# Reading the interface of a minibinder for a Pirellulaceae protein

The target is a carboxypeptidase regulatory-like domain-containing protein from Pirellulaceae, and its sequence here may cover just one domain.

Target sequence: MNRIWQSALALSAIACALWCGGCGSSEPPTGQVAGKVTYQGEPVTKGVVTFVNSETGIGASSELDSSGAYRIESVRAGDYQVAIQPPSAPSPEEMAEGAKAEKSPIPAKYHDPQASGLTATVNEGANTADFDVQ

Starting binder, 75 residues: QEYFIFYKYKRKNKKMLKIIKEKIKKFIEKVKKEAKKRGIKVEIDGYIYEDDEYILVGFRLKGDDPLPNPSLFED

The two are predicted to dock like this:
């Protein structure tokens, strides 16, 4: 009884799998973004690079490494406002206790994506976005 | 899915930072309660930055859709 019903479901699952496997356009296009952030020519080695779609609030982020580089593995294609933000608190408990942001070496306007003046367009595939802030 | 919320407060006095920290604490509690009520996972992190004129607060919410309403912090 159970094995006969499972065989009928398996045939239906095979047909669905073939259809899903052929629908490459069902996923939104995404890209990878890599780049470097400098302030007056010097690498910014602490902080978070954040890409935000200002209409939706949806985006992606990556921490800067010791060379001032960042990489975001998957970002939906589109236009973004960009901010260079202080390192985030490592846990909700630390933030709730009023965790203080580390000092940032760059001007405060760059922490606010709407005030930074930094933008990027992400296309499907590989993208490079470097930011030299003053 | 990641969702980003940014608030900018004009710094008026020394007590403003304390008030904002209490609002952050209440916001995080509301998000955790709502996530538990809905049976969803939500991760929250963020930052507070202050200078002479402003206090900037940024949140990143990562988790299942729909995420808690960001306006909860404003109340």
């Amino acid at each position: 009884m159970n094995r006969i019903w499972q065989s009928a479901l398996a045939l239906s699952a095979i047909a669905c799998a073939l259809w899903c496997g052929g629908c490459g356009s069902s996923e939104p296009p995404t890209g990878q973004v890599a780049g470097k952030v400098t302030y007056q020519g010097e690498p910014v080695t602490k902080g978070v690079v954040t890409f935000v779609n200002s209409e939706t609030g949806i985006g992606a982020s990556s921490e800067l490494d010791s060379s001032g580089a960042y990489r975001i593995e998957s970002v939906r294609a589109g236009d973004y406002q960009v901010a260079i933000q202080p390192p985030s608190a490592p846990s909700p408990e630390e933030m709730a206790e009023g965790a203080k942001a580390e000092k940032s070496p760059i001007p405060a306007k760059y922490h606010d994506p709407q005030a930074s003046g930094l933008t990027a367009t992400v296309n499907e595939g590989a993208n490079t976005a470097d930011f030299d802030v003053q | 899915q990641e969702y980003f919320i940014f608030y900018k407060y004009k710094r008026k006095n020394k007590k403003m930072l304390k008030i904002i920290k209490e609002k952050i604490k209440k916001f995080i509690e509301k998000v955790k309660k709502e996530a538990k009520k809905r049976g969803i996972k939500v991760e929250i992190d963020g930052y507070i930055y202050e200078d002479d004129e402003y206090i900037l607060v940024g949140f990143r919410l990562k988790g299942d859709d729909p995420l808690p309403n960001p306006s909860l912090f404003e109340d």

The site includes target strands carrying T50, V52, G57 to S61 and Q85, a helical stretch around P92 to E97, and a patch formed by H111, D112 and P113. The binder meets these with three strands and its first helix.

Nothing here is measured: the structures, and every effect on binding, come from a model that predicts the complex and assesses its interface. Each variant is made from the best design so far and compared with it. Mutations always refer to the binder.

## The first helix and its surroundings

K21R changes a lysine in the binder's first helix that rests against target G98. Predicted binding is about the same, so the starting design stays. The arginine keeps that contact and adds a hydrogen bond to the G98 backbone, while binder E50 forms a salt bridge with target K100. Such polar contacts may gain little because they replace good interactions with water.

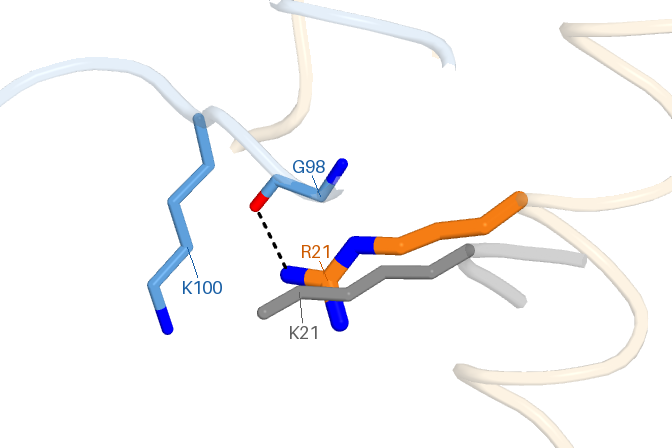
K21R beside target G98 and K100, with the old side chain in gray, the new one in orange and target residues in blue. The close-ups each come from a single predicted structure, whose polar contacts are dashed; a bond that most other predictions lack is treated as absent in the text.

Further along the helix, K32M replaces a lysine that forms a salt bridge with target E93. The mutation makes no appreciable difference to predicted binding and is not kept. Methionine finds no lasting contact with the target, which suggests that the salt bridge contributes little.

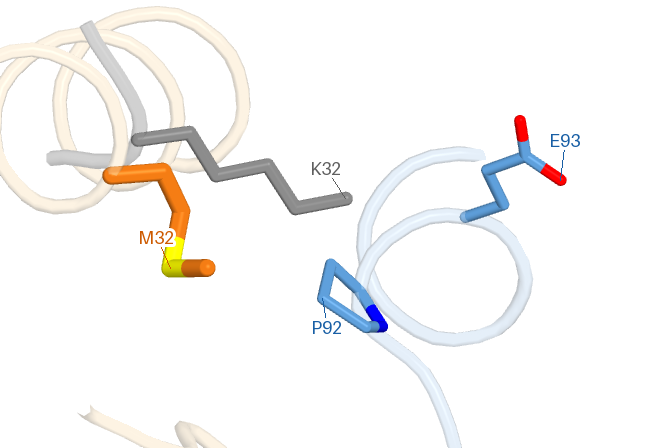
K32M with target P92 and E93.

Y7I+G46E alters two binder strands. Y7, in the first, has no consistent target contact, and G46, in the second, grazes target A89 and M95. The pair is predicted to impair binding and is dropped. The model cannot place this variant with confidence, so there are no new contacts to interpret. Glutamate may crowd a space that suits glycine, but losing Y7 could also disturb the fold.

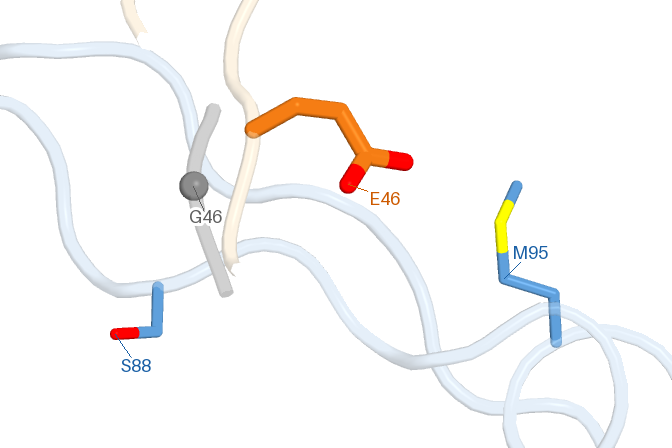
G46E with target S88 and M95.

K21E reverses the charge of the lysine lying against target G98. Predicted binding holds steady, and the lysine is retained. Glutamate still touches G98. Binder I44 gains contact with target P92 and binder E50 pairs with target K100, while binder Y49 loses target P86. Since lysine, arginine and glutamate fare alike, charge seems unimportant at position 21.

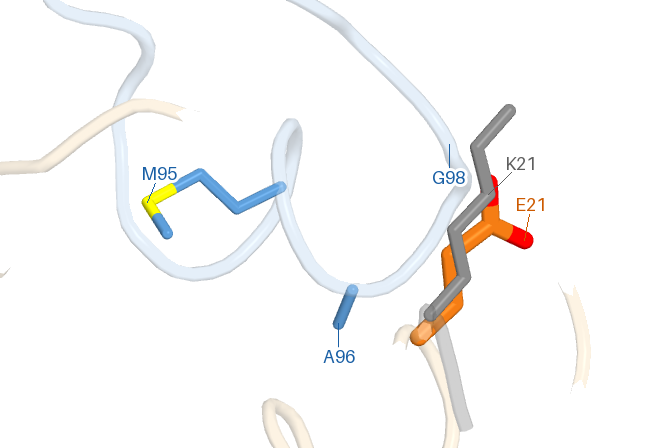
K21E with target M95, A96 and G98.

G46K puts a lysine in place of the second-strand glycine that lightly touches target A89 and M95. Predicted binding is weaker, and the variant, which has no reliable placement, is set aside. Both charges have now been tried here, although only lysine alone. A plausible common problem is size, since a long side chain could keep this strand from approaching the target.

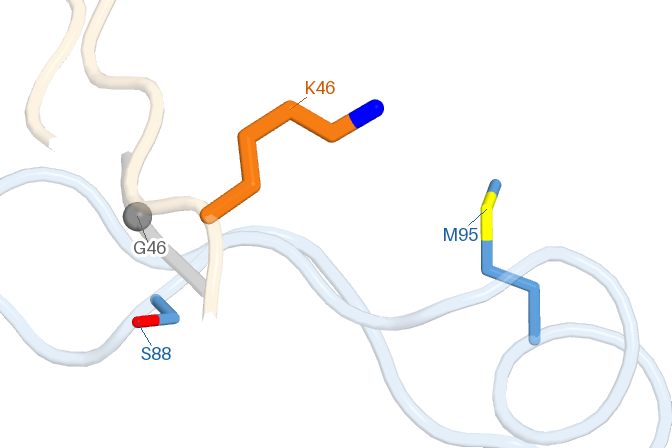
G46K with target S88 and M95.

Q1F+I24W introduces two aromatic residues. Binder Q1, at the start of the chain, brushes target I58, while binder I24 in the first helix makes no regular target contact. Together the mutations weaken predicted binding, and neither is carried forward. The modelled arrangement is uncertain. Tryptophan may be too bulky for its place in the helix, but its effect cannot be separated from that of Q1F.

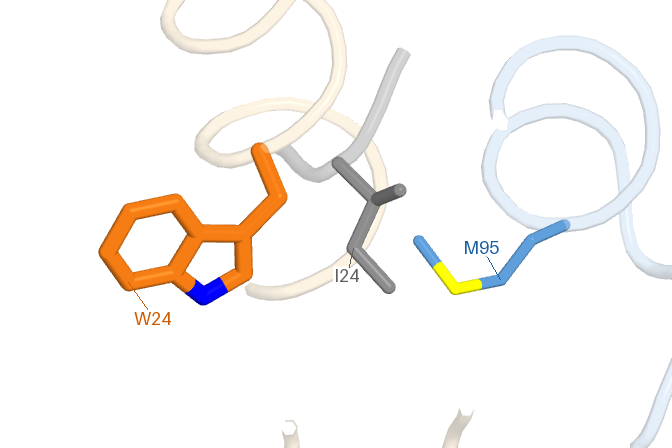
I24W beside target M95.

I28T places a smaller, polar residue where the helix just reaches target P92. Predicted binding is essentially unchanged, so isoleucine stays. Threonine settles against P92, as does binder I44, and binder Y49 loses its contact with target P86. The full hydrophobic bulk of isoleucine appears unnecessary here.

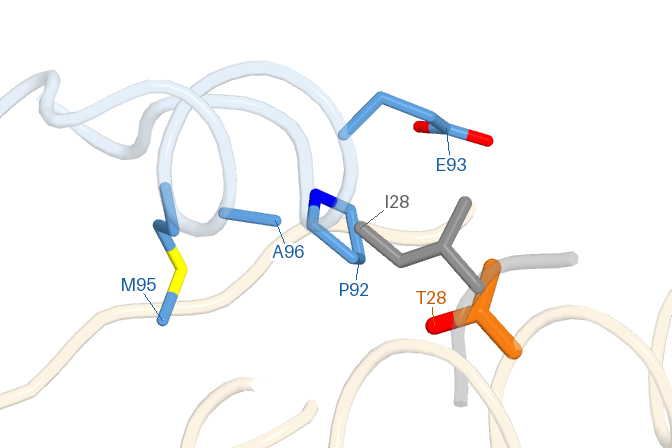
I28T with target P92, E93, M95 and A96.

## The binder's sheet and the contact with target P92

G58D adds an acidic side chain to the binder's third strand, at a glycine with no persistent target contact. Predicted binding is far weaker, and the mutation is discarded. No dependable complex emerges, so contacts cannot explain the result. Aspartate is generally a poor strand former, and here it may also push a charge into tightly packed surroundings.

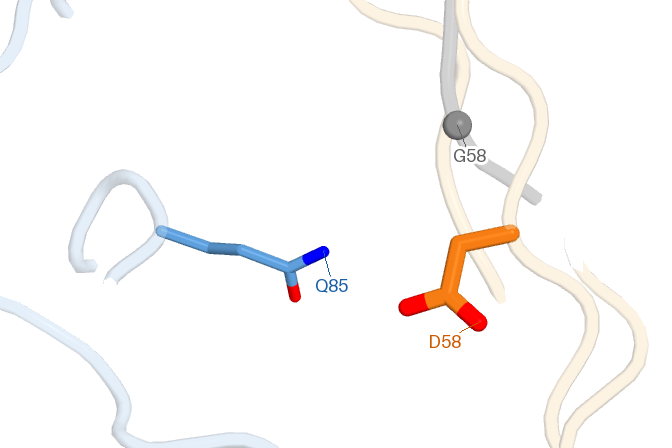
G58D near target Q85.

E2D+I28E shortens a first-strand glutamate that skims target G57 to S61 and puts a charge at the helix position next to target P92. This combination is predicted to impair binding, leaving the starting design in place. The variant's position on the target is unresolved. A charge may be unwelcome beside the nonpolar proline ring, or aspartate may suit the first strand less well. Either mutation could be responsible.

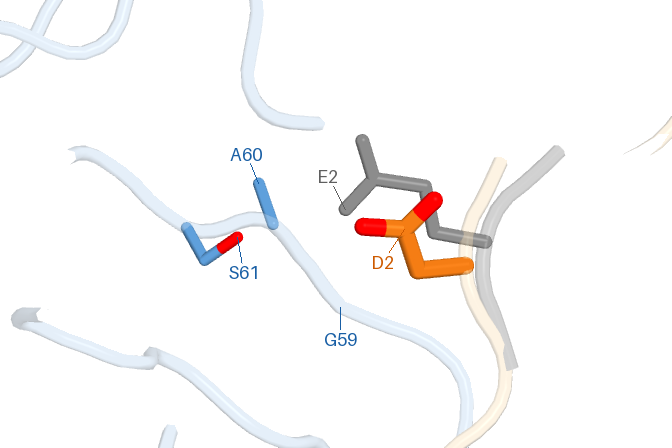
E2D with target G59, A60 and S61, shown with the variant laid onto the earlier design's pose.

I28L changes only the branching of the side chain that grazes target P92. The result is a near tie in predicted binding, and the mutation is not adopted. Leucine and binder I44 both lie against P92, and binder E50 forms a salt bridge with target K100. Taken with I28T, this suggests that position 28 accepts several uncharged shapes.

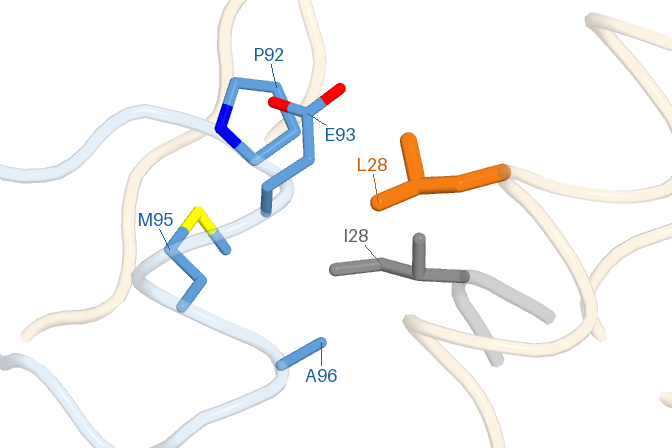
I28L with target P92, E93, M95 and A96.

## The patch around target H111

F6Y adds a hydroxyl to a first-strand ring that sits against target P113. Predicted binding is stronger, and this variant becomes the best design so far. The tyrosine now lies against target H111 and D112.

The rest of the strand adjusts too. Binder Q1 meets target I58 and binder E2 meets target A60. Binder F4 gains target Q85 but loses target G59, A60 and its backbone hydrogen bond with G57. A ring with a polar tip may suit the histidine and aspartate better, although the benefit could also come from the strand's adjustment.

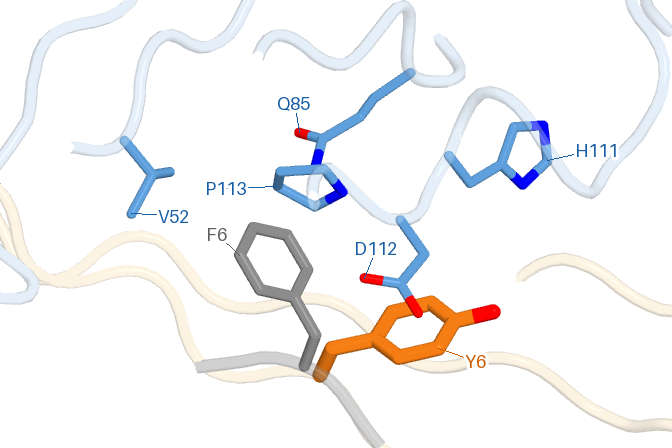
F6Y with target V52, Q85, H111, D112 and P113.

L56E makes a third-strand leucine acidic. In the design carrying F6Y, this leucine has only glancing contact with target A108 and H111. The mutation is predicted to improve binding greatly, so the best design so far now carries F6Y+L56E.

Glutamate both presses against target H111 and hydrogen-bonds to it. Binder F4 regains its backbone bond with target G57, and binder I48 reaches target G98 and K100. The likely reason for the gain is that a carboxylate gives the histidine a polar partner, which leucine cannot do.

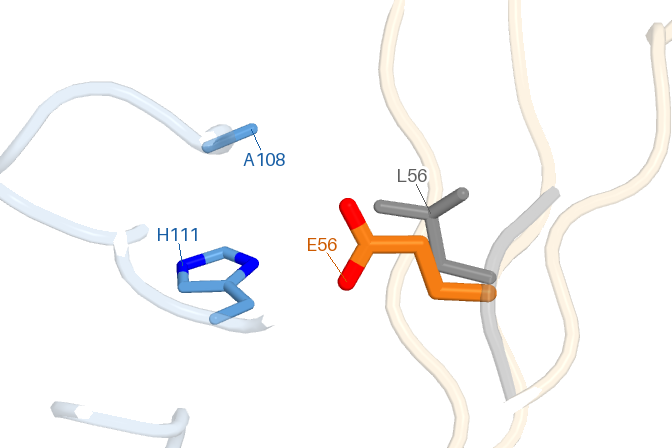
L56E with target A108 and H111.

## The second strand and target Q85 and P86

Y49N removes a second-strand ring that touches target P86, K103, S104 and H111 and hydrogen-bonds to the S104 backbone. Predicted binding weakens, so tyrosine stays. Asparagine only brushes P86 and H111. Although binder E2 gains target G59, binder F4 loses its backbone bond with target G57, and binder I44 and I48 lose target P92 and K100, respectively. Asparagine is probably too small to span the surface that tyrosine covers.

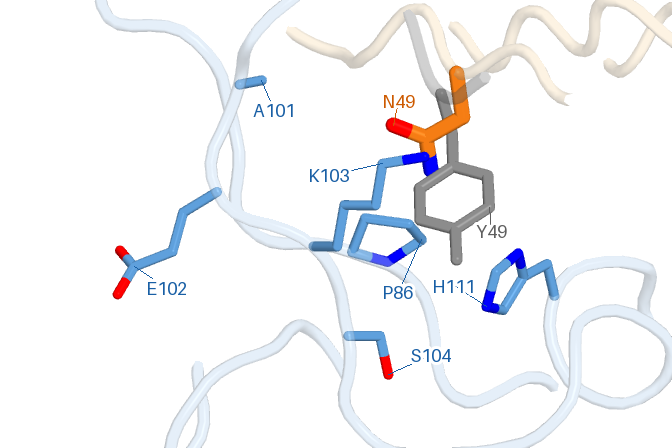
Y49N with target P86, A101 to S104 and H111.

L17I+Y47L changes a first-helix leucine at the fringe of target K100 and a second-strand tyrosine lying on target Q85 and P86. Predicted binding falls sharply, and both mutations are dropped. Binder I17 has no stable target contact, while L47 still touches Q85 and P86. Elsewhere, the backbone bond between binder F4 and target G57 disappears, and binder K21 and I24 lose target G98 and M95, respectively. Removing the ring may change how the binder sits, but L17I could contribute as well.

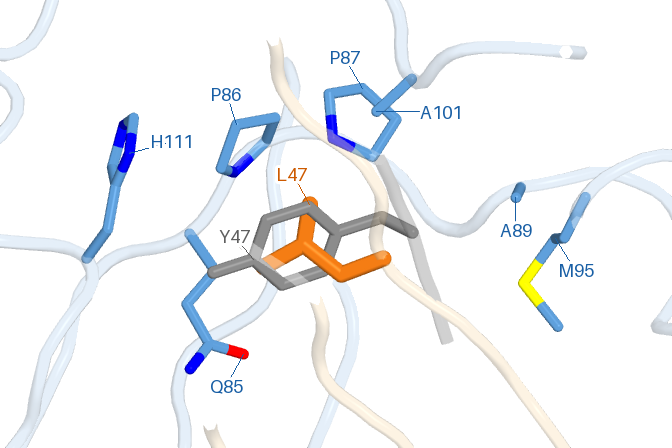
Y47L with target residues including Q85, P86, M95 and H111.

Y47K changes that tyrosine alone, exchanging the ring on target Q85 and P86 for a flexible, charged chain. It is predicted to impair binding severely and is not kept. The model finds no convincing way to seat this variant. Both variants at position 47 fit the idea that a broad aromatic face is needed, and such faces often pair well with proline.

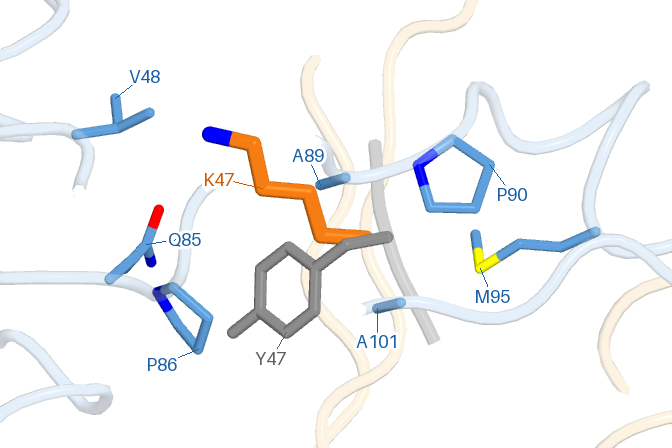
Y47K with target residues including V48, Q85, P86 and M95.

## The first strand and the periphery

F4I+E50Q combines mutations in the first and second strands. Binder F4 covers target T50, V52 and I58 to S61 and makes the backbone bond with G57. Binder E50 lies against target K100 in a salt bridge. The pair strengthens predicted binding and joins F6Y+L56E in the best design so far.

Isoleucine keeps target T50, V52, G59 and the backbone bond, while glutamine only grazes target A101. Binder Y6 gains target P113, and binder K21 bonds to the backbone of target E97. Binder I48 loses target G98, K100 and a backbone bond with A101. Isoleucine favors strand conformations and may fit this surface more neatly, but neither mutation is tested alone, so the gain belongs to the pair.

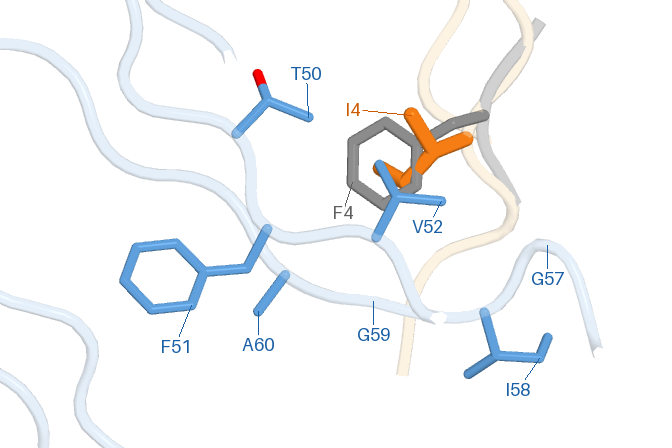
F4I with target T50 to V52 and G57 to A60.

Y6Q substitutes an amide for the ring spanning target H111, D112 and P113. Predicted binding is weaker, and tyrosine is retained. Glutamine hydrogen-bonds to the H111 backbone but gives up the ring's close packing. Comparing phenylalanine, tyrosine and glutamine suggests that polarity helps here when it comes with an aromatic surface.

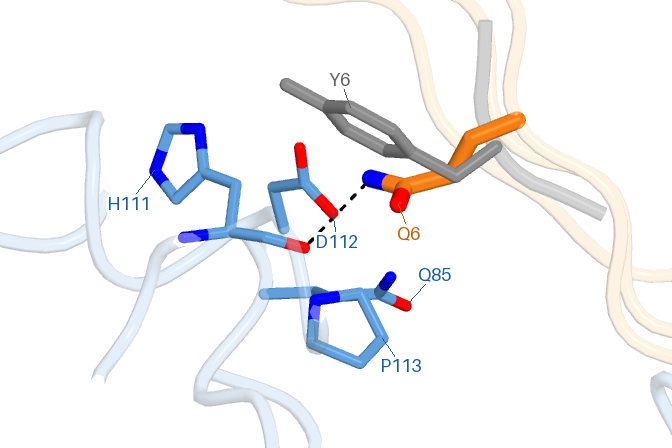
Y6Q with target Q85, H111, D112 and P113.

P70K replaces a proline in the binder's second helix that has no sustained contact with the target. Predicted binding stays level, and the mutation is left out. Lysine does not engage the target either. Binder Y3 gains target G57, while binder I4 loses target G59 and binder K21 loses its bond to target E97. Position 70 is probably too far from the interface to matter much.

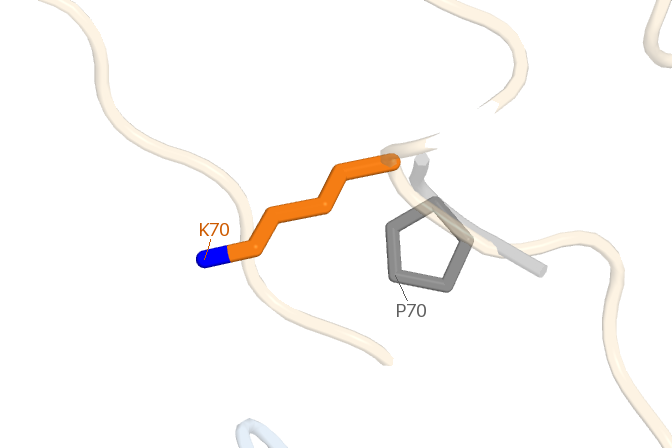
P70K, with no target residue close enough to be drawn.

## The whole interface

The best design overall carries F4I+F6Y+E50Q+L56E. Its predicted binding is far stronger than that of the starting design, and its interface is modelled with confidence.

Final binder: QEYIIYYKYKRKNKKMLKIIKEKIKKFIEKVKKEAKKRGIKVEIDGYIYQDDEYIEVGFRLKGDDPLPNPSLFED

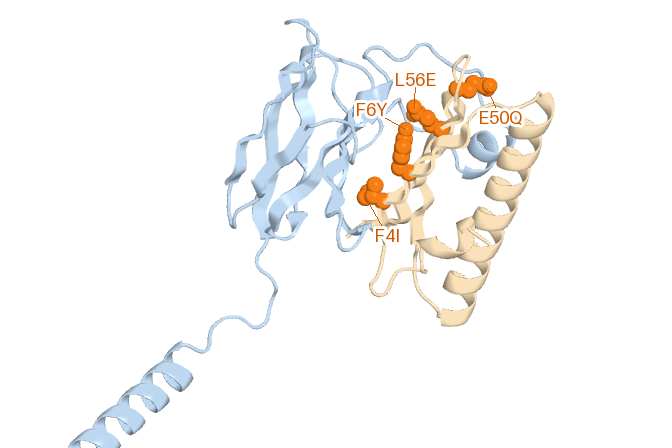
The final complex, with the target in pale blue, the binder in pale orange and the side chains that differ from the start as orange spheres.

The predictions favor a binder that brings its backbone close to the target. Binder E2, I4 and G46 form backbone hydrogen bonds with target G59, G57 and A89, respectively. Position 4 also lays a hydrophobic side chain over target T50 and V52, with isoleucine favored when accompanied by E50Q.

The clearest side-chain preferences surround target Q85, P86 and H111. The predictions favor tyrosine at binder position 47 over Q85 and P86, tyrosine at 49 between P86 and H111, and tyrosine at 6 across H111 to P113. At binder position 56 they strongly favor glutamate as a hydrogen-bond partner for H111.

Binder I24, I28, I44 and F59 supply nonpolar contacts around target P92 and M95, while binder D45 and R60 make hydrogen bonds around target S88. Of these, only position 28 is varied alone, and it accepts threonine or leucine. Predicted binding is also indifferent to the charge changes tried at binder positions 21, 32 and 70.

The changes to avoid, according to the predictions, are removing the rings at binder positions 6, 47 and 49 and putting charged side chains in place of binder G46 or G58. Aromatic bulk at positions 1 and 24, and a charge at 28 together with a shorter side chain at 2, are disfavored as pairs, with their separate effects unknown.